Notes on a minibinder against a copper metallochaperone

A methionine sits in the middle of this site, on a strand of the target, with more methionines and two histidines around it. Such a surface is unusual: it is greasy but also soft and polarizable, and it is edged by charged residues and by loops rich in proline and glycine. The target is a copper metallochaperone from Alphaproteobacteria, a kind of protein that carries copper, and methionine and histidine are common copper ligands. The binder is a minibinder of 65 residues. Every structure and every binding outcome below is computed; none has been measured in a laboratory.

Target sequence: MRTLIVSLALFAAACGAPEQVPAPAESAGPTVSVSEAWATPTPGGVAVSAGYLTIANSGAEADRLVGAATPRAGRVELHTMTMTDGIMEMRQIESIDVPAGGSAAFAPGGNHLMFIDVATPFAEGEDIPLTLTFEHAGDVQATLPVRAGGHSGH

Starting binder sequence: QYKNYPKTVEYKGKTYEVVPIPEQINGKRLYYVKLGDKRYLATYQDGDSASVLKQKFIDLLAKVQ

Backbone model:
């Protein structure tokens, strides 16, 4: 006498969507990012170099760059260039605003970093480590390749 | 690496130090004279005579004083 086994297995695990891998939390990292970064070679007889970059703020709030440092210089200053009535002026400034969802550019003829007391000259082809300090984002690391400023269309 | 440039410029009986900056704008080198907390900039094209830069600073100092 054989008993028929009726298998009732209705597992309707209809995942219409694939199992969601949690998105990497990279957007939970720094709200600011740095791009287009570079530094000038240190000229002979002068212990200074300049730095340029673009800061993007993906955050919902404005941020402010309030400092910069590298082990390759005694200090890093924030500078701005302005032109009024054909007169170019450079000033040290204490901070740079980075608008919410916006950016701030450091470019020749505008805002720039000034590396002061550069004991070992920056040479073309080196990479300069830089720590940028923001009011809200905190410390953000960047790397500045050293290259001659004669490159157009960076 | 910087070539000879006027180390000073005289204007109305005052002497101003000319300082190179490790920057360029459109391939031109930058120099400044300092007046108090301000630095006034001029560009110098490689191949021009050194007197071109001196005259630029004289004209600049005449405008700001």
């Amino acid at each position: 006498m054989r008993t028929l086994i009726v298998s009732l297995a209705l597992f309707a695990a209809a995942c219409g969507a694939p199992e969601q891998v949690p998105a990497p939390a990279e957007s939970a990292g720094p709200t600011v990012s740095v791009s287009e970064a570079w530094a000038t070679p240190t000229p002979g007889g002068v212990a200074v170099s300049a730095g340029y970059l673009t800061i993007a703020n993906s955050g919902a709030e404005a941020d402010r760059l309030v400092g910069a440092a590298t082990p390759r210089a005694g200090r890093v200053e924030l500078h701005t260039m302005t032109m009024t009535d054909g007169i170019m002026e450079m000033r040290q400034i204490e901070s740079i605003d980075v608008p919410a969802g916006g950016s701030a550019a450091f470019a020749p003829g505008g805002n720039h970093l000034m590396f002061i007391d550069v004991a070992t000259p920056f040479a073309e082809g080196e990479d300069i480590p830089l720590t940028l300090t923001f009011e809200h984002a905190g410390d953000v690391q960047a790397t500045l390749p050293v290259r001659a400023g004669g490159h157009s269309g960076h | 690496q910087y070539k000879n440039y006027p180390k000073t410029v005289e204007y109305k009986g005052k002497t101003y130090e000319v300082v190179p900056i490790p920057e360029q704008i459109n391939g031109k080198r930058l120099y400044y004279v300092k007046l108090g907390d301000k630095r006034y900039l001029a560009t110098y094209q490689d191949g021009d005579s050194a007197s071109v830069l001196k005259q630029k600073f004289i004209d600049l100092l005449a405008k700001v004083q």

The central methionine is M90 of the target. Its neighbors include M81, M88, M114, H79 and H112, with E77 and E89 supplying negative charge and P43, P108 and G109 lying in loops. The starting binder meets this surface with a loop (residues 20 to 23), with strand 4 (38 to 41) and with one face of its helix (60, 63 and 64), which rests on the target's I87. This starting binder is the first reference.

The first design carries K38->N + L60->I. In the reference, K38 on strand 4 lies against the target's E89, and L60 on the helix lies against I87. The design is more likely to bind than the reference, by the model, and both replacements are carried forward. N38 still touches E89 and I60 still touches I87, while the binder's R39 gains a hydrogen bond to H79 of the target. That new bond may contribute, but the contacts at the two changed positions hardly differ and do not explain the gain.

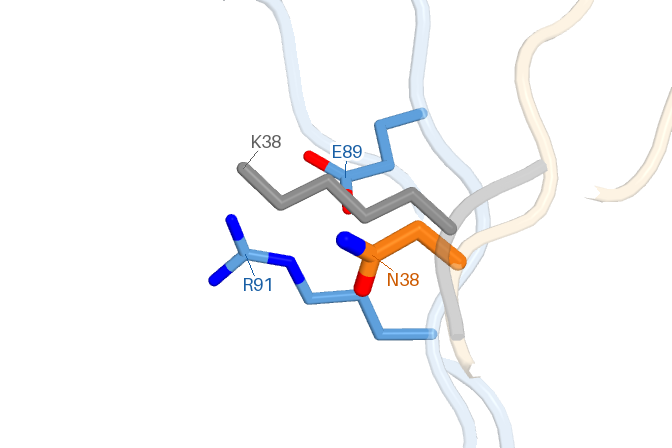
K38->N on the binder, old side chain gray and new one orange, with target residues E89 and R91 in blue. Each close-up shows one of several predicted models, with close polar atoms joined by dashes; the description keeps to bonds found in a majority of the models.

The next design combines E23->M + I60->L. E23, in the binder's loop, touches the target's P108 and hydrogen-bonds through its side chain to the backbone of G109; I60 rests on I87. Predicted affinity stays about where it was, and the reference keeps E23 and I60. M23 gives up the hydrogen bond but lies against A50, M81 and H112 of the target, and L60 keeps its place on I87. Greasy contact may be making up for the lost polar one.

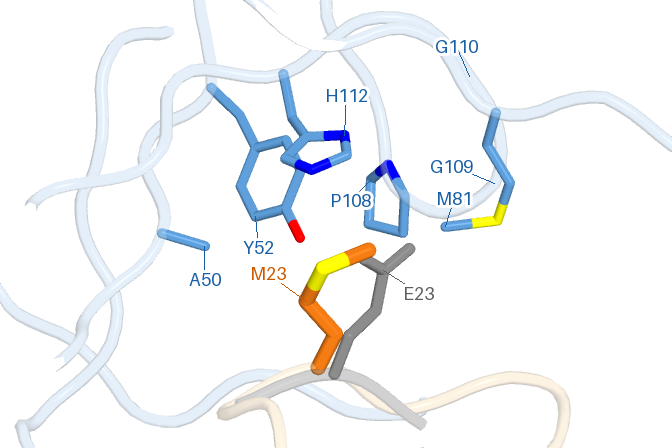
E23->M on the binder, shown with target residues A50, Y52, M81, P108, G109, G110 and H112.

Next comes I25->S + N38->H. I25, in the loop, only grazes the target's M88, and N38 touches E89. The modelled interface improves, and S25 and H38 both enter the reference. The binder also shifts on the target, so many contacts change together. H38 now touches Q92 and hydrogen-bonds to it, as well as pairing with it backbone to backbone; S25 just brushes G149. R39 trades its bonds to H79 and to the M90 backbone for a salt bridge with E89, Q24 gains a hydrogen bond to Y52, and E23 loses its bond to G109. With this much moving, the gain cannot be assigned to either replacement.

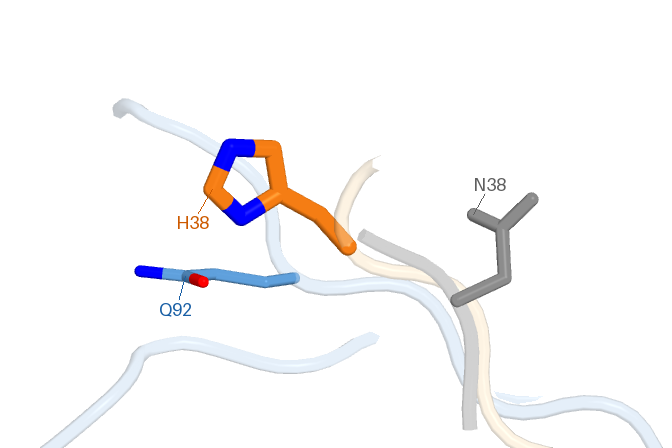
N38->H on the binder, with the old binder laid onto the new pose and target residue Q92 drawn.

A single replacement follows: I21->F. I21 sits in the binder's loop and lies against M90 of the target. Predicted affinity rises, and F21 joins the reference. The phenylalanine still covers M90 and now also reaches H112 and M114. P22 beside it picks up A50 and M114 while leaving T40 and P41, and Q24 loses its bond to Y52. A larger, aromatic side chain probably suits this patch of methionine and histidine because it covers more of it.

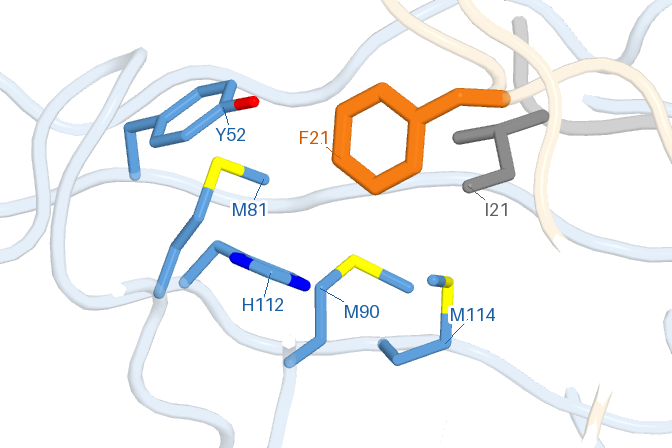
I21->F on the binder, with target residues Y52, M81, M90, H112 and M114.

The neighboring position changes alone in P22->H. P22 touches P43, V48, S49, A50 and M114 of the target. This design is less likely to bind, by the model, and P22 stays. H22 touches only T40, and the disturbance spreads: F21 moves off M90 onto V48, and E23 leaves P108. The likely cost is the nonpolar contact that the proline was making, together with F21's hold on M90.

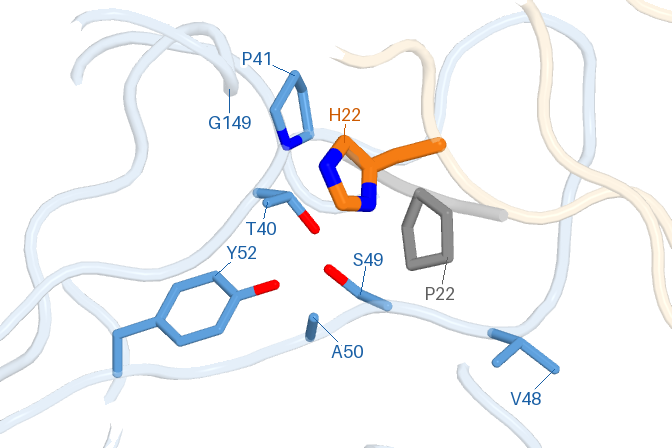
P22->H on the binder, with target residues T40, P41, V48, S49, A50, Y52 and G149.

The same proline gives way to an acid in P22->E, starting from the same set of contacts. The model sees little difference from the reference, which remains unchanged. E22 leaves all five of the proline's neighbors but forms a hydrogen bond to Y52 of the target. Around it, V19 comes to rest on V46, P20 on P43 and Y32 on M114, while E23 loses P108. The new bond and these added contacts plausibly balance what the proline gave.

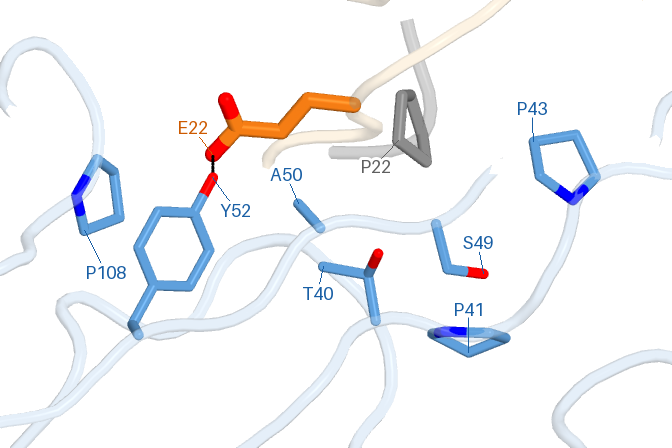
P22->E on the binder, with target residues T40, P41, P43, S49, A50, Y52 and P108.

Q24->E + Y44->K touches two positions with little role at the interface. Q24, in the loop, has no steady contact with the target, and Y44, on strand 4, lies against M88. The design is more likely to bind, by the model, and E24 and K44 are both carried forward. Neither new side chain steadily touches the target. The binder shifts again: E23 regains its hydrogen bond to the G109 backbone, P20 reaches P43, and P22 gains T40 but leaves V48, A50 and M114. The contacts at the replaced positions do not explain the improvement, and the two replacements cannot be told apart.

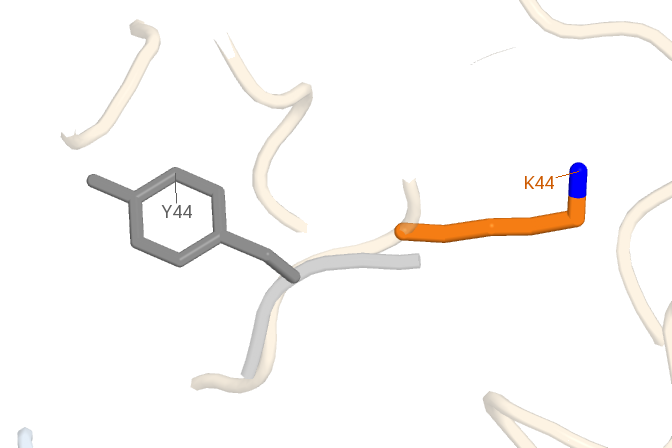
Y44->K on the binder, with the old binder laid onto the new pose and no target residue close enough to be drawn.

E23->V is a single replacement in the loop. In the new reference, E23 touches Y52 and P108 of the target and hydrogen-bonds to both Y52 and the backbone of G109. The modelled interface deteriorates, so E23 remains. V23 still touches Y52 and P108, but both hydrogen bonds are gone. Since the greasy contact survives, the missing polar bonds are the likely reason.

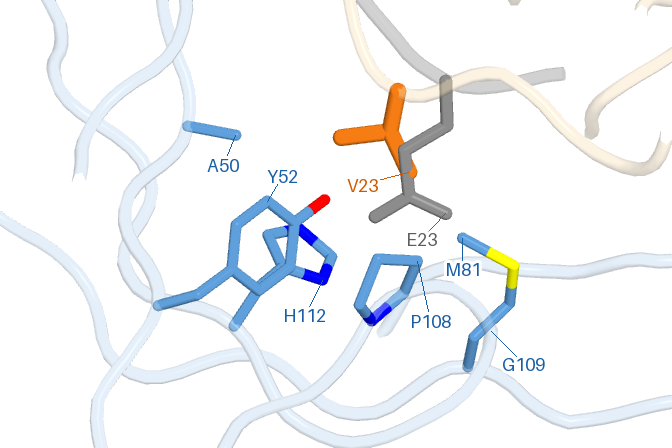
E23->V on the binder, with target residues A50, Y52, M81, P108, G109 and H112.

F21->I + E24->Q puts earlier side chains back at two loop positions. F21 now covers A50, M90, H112 and M114 of the target, and E24 touches nothing steadily. Predicted affinity falls sharply, and F21 and E24 are kept. I21 holds only M90 and M114, and Q24 touches G149. P20 also leaves P43, E23 loses its bond to G109, and Y32 leaves M114. The smaller, non-aromatic side chain at 21 probably contributes, though the change at 24 shares the result.

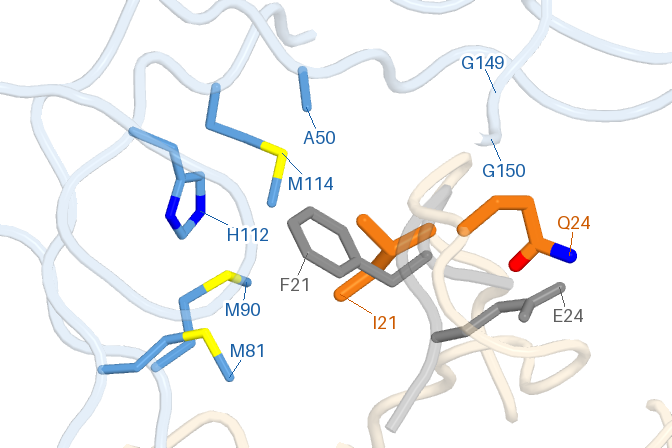
F21->I and E24->Q on the binder, with target residues A50, M81, M90, H112, M114, G149 and G150.

F21->L + K63->E pairs the same loop position with one on the helix. F21 has the four neighbors just listed; K63 rests on I87 and hydrogen-bonds through its side chain to the backbone of D85. The result is a design far less likely to bind, by the model, and the reference stands. L21 touches only M90 and M114, and E63 keeps I87 but not the bond to D85. P20, P22 and E23 each lose a contact as well, though P22 gains V48. The loss of coverage at 21 and the loss of a bond at 63 both fit the drop, and nothing here separates them.

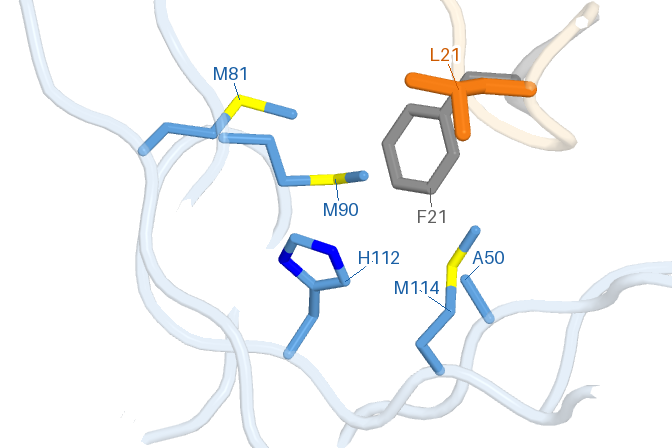
F21->L on the binder, with target residues A50, M81, M90, H112 and M114.

Two loop prolines change at once in P20->R + P22->Y. P20 touches P43 and V46 of the target; P22 touches T40, P43 and S49. The modelled interface deteriorates badly, and both prolines stay. R20 keeps only V46 and Y22 only T40, so contact with P43 disappears from both positions. F21 leaves H112 for V48, and E23 loses its contact and its bond with Y52. Two bulkier side chains may be displacing the loop, but which one matters more is unclear.

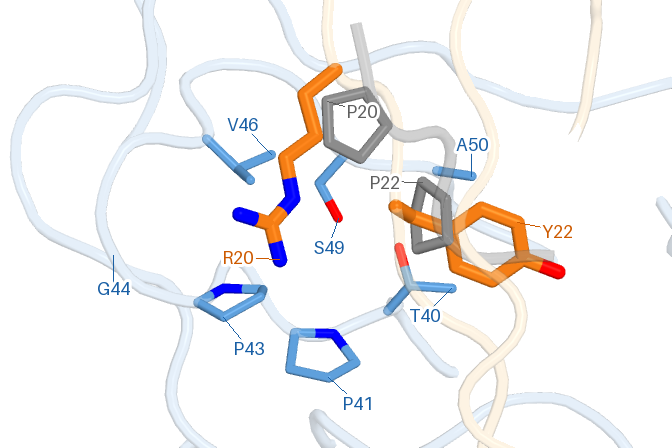
P22->Y and P20->R on the binder, with target residues T40, P41, P43, G44, V46, S49 and A50.

E23->I + R39->L removes two charges. E23 has its bonds to Y52 and the G109 backbone; R39, on strand 4, forms a salt bridge with the target's E77, touches H79 and M90, and pairs with M90 backbone to backbone, though it also sits near the like-charged R75. The design is less likely to bind, by the model, and is not adopted. I23 touches T40, Y52, P108 and G150 but makes no hydrogen bond, while L39 keeps only its contacts with M90. Lost polar and charged partners are the probable cause, with the two shares unknown.

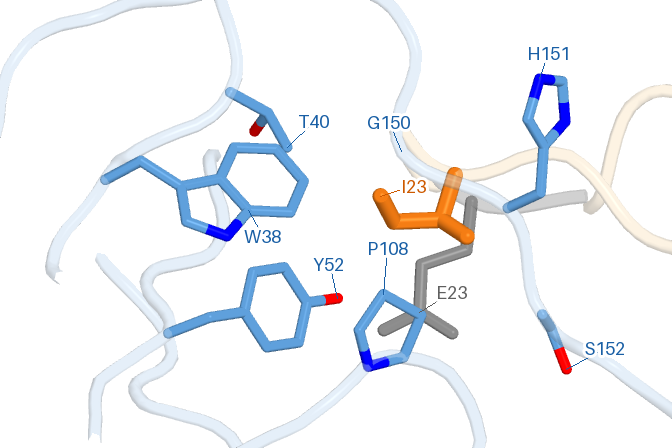
E23->I on the binder, with target residues W38, T40, Y52, P108, G150, H151 and S152.

E23->Y + I60->W enlarges two side chains. E23 starts with the same bonds and contacts, and I60, on the helix, only skims I87. Predicted affinity drops steeply, and the reference is unchanged. Y23 touches P108 alone. W60 lies against G86 and I87, and V64 also reaches I87, so the helix gains contact while the loop loses it. The missing bonds at 23 are a likely part of the reason, though the tryptophan may also contribute.

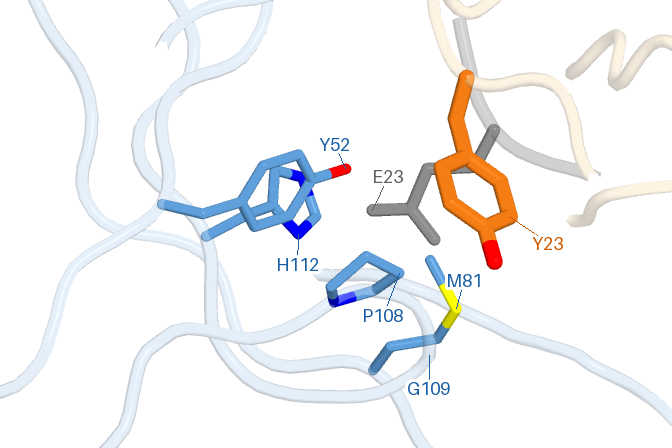
E23->Y on the binder, with target residues Y52, M81, P108, G109 and H112.

F21->L + L41->Y alters two residues at the center of the interface. F21 covers A50, M90, H112 and M114; L41, on strand 4, lies against M81, M88, E89 and M90 and pairs with M88 backbone to backbone. This design is far less likely to bind, by the model, and F21 and L41 remain. The model finds no placement it can trust, so there are no new contacts to read. The drop fits the loss of well-matched greasy contacts, but the contacts cannot show how it arises.

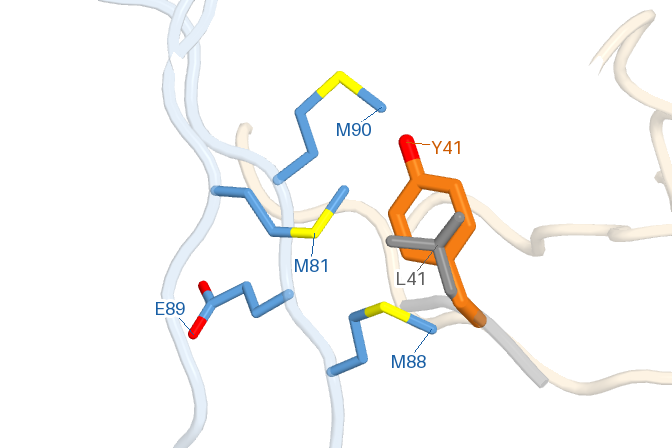
L41->Y on the binder, with target residues M81, M88, E89 and M90.

Y5->R + Y32->F works at the edge and in the middle. Y5, in a loop, just grazes the target's V46, and Y32, on strand 3, touches M90 and M114. Predicted affinity is essentially unchanged, and neither replacement is taken up. R5 hydrogen-bonds through its side chain to the backbone of G44, F32 keeps both methionines, and I60 settles more firmly on I87. Phenylalanine and tyrosine share an aromatic ring, which may be what matters at 32.

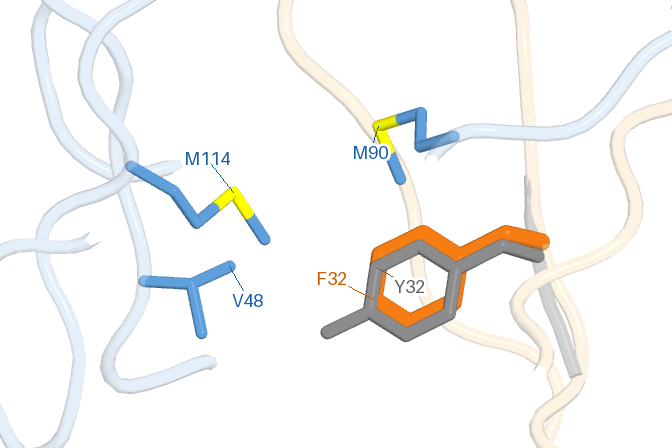
Y32->F on the binder, with target residues V48, M90 and M114.

E23->D + L41->K keeps the acid but shortens it, and puts a charge on strand 4. E23 and L41 start with the contacts already described. The modelled interface deteriorates, and both original residues stay. D23 still touches and hydrogen-bonds to Y52, but it loses P108 and the G109 backbone. K41 keeps M88 and M90, including the backbone pairing with M88, but leaves M81 and E89. P22 gains a backbone hydrogen bond to T40 and contact with V48, and F21 loses A50. The shorter acid and the charge among methionines are both plausible causes.

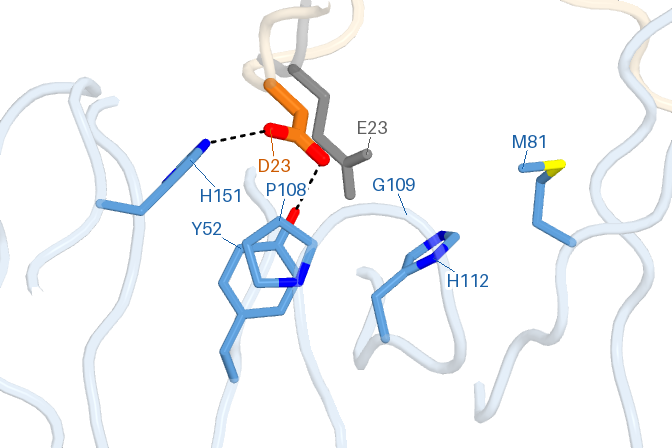
E23->D on the binder, with target residues Y52, M81, P108, G109, H112 and H151.

P22->D + H38->K brings in an acid and a base. P22 touches T40, P43 and S49; H38, on strand 4, touches E89 of the target and hydrogen-bonds to it. By the model, binding becomes much less likely, and P22 and H38 are retained. D22 hydrogen-bonds to Y52, but E23 loses its own bond to Y52 and its contacts with Y52 and P108. K38 forms a salt bridge with E89, which evidently does not make up the difference. D22 may be competing with E23 for the same partner.

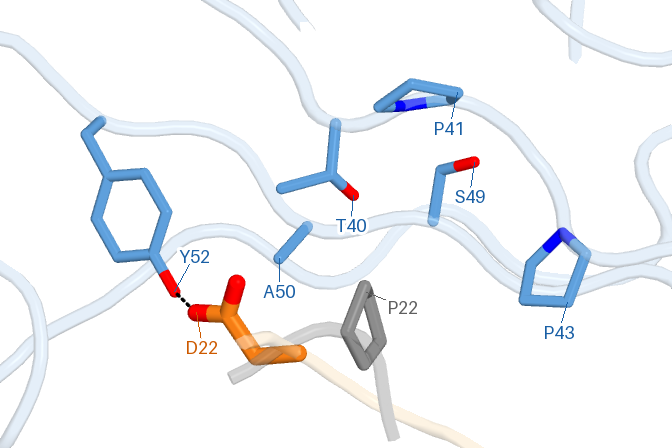
P22->D on the binder, with target residues T40, P41, P43, S49, A50 and Y52.

The best design overall is therefore the reference set by Q24->E + Y44->K. Relative to the start it carries I21->F, Q24->E, I25->S, K38->H, Y44->K and L60->I, and the model rates it far more likely to bind.

Final binder sequence: QYKNYPKTVEYKGKTYEVVPFPEESNGKRLYYVKLGDHRYLATKQDGDSASVLKQKFIDILAKVQ

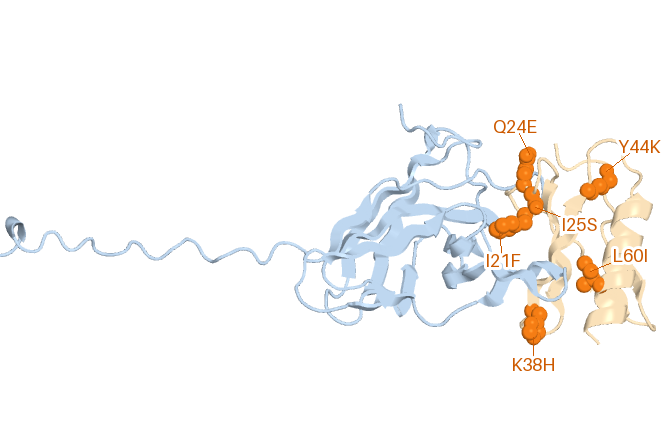
The whole final complex, target pale blue and binder pale orange, with the side chains that differ from the start as orange spheres.

What this target wants, as far as the predictions go, is a greasy, partly aromatic center with a few well-placed polar contacts around it. At binder position 21 they favor phenylalanine over M90, H112 and M114. Isoleucine is weaker there on its own evidence, and leucine appears only in poor pairs. Position 41 favors leucine among the methionines; tyrosine and lysine both come with losses, though always beside another change. Position 32 seems to need an aromatic ring more than a hydroxyl group.

At position 23 the predictions favor glutamate, which can bond to both Y52 and the G109 backbone. Valine alone is worse, and isoleucine, tyrosine and aspartate do badly in pairs. Methionine held level, but in an earlier pose where glutamate had no bond to Y52. Position 22 favors proline: glutamate is tolerated and histidine is not, while tyrosine and aspartate fare very badly in company. Proline at 20, arginine at 39 near E77, and lysine at 63 near D85 all look worth keeping, each on the evidence of a single paired design.

Histidine at 38 is part of the best design, but its own share is unproven, as are those of serine at 25, glutamate at 24, lysine at 44 and isoleucine at 60. The predictions advise against shrinking the aromatic residue at 21, stripping the hydrogen bonds from 23, or trusting one new salt bridge or hydrogen bond to repay contacts lost nearby.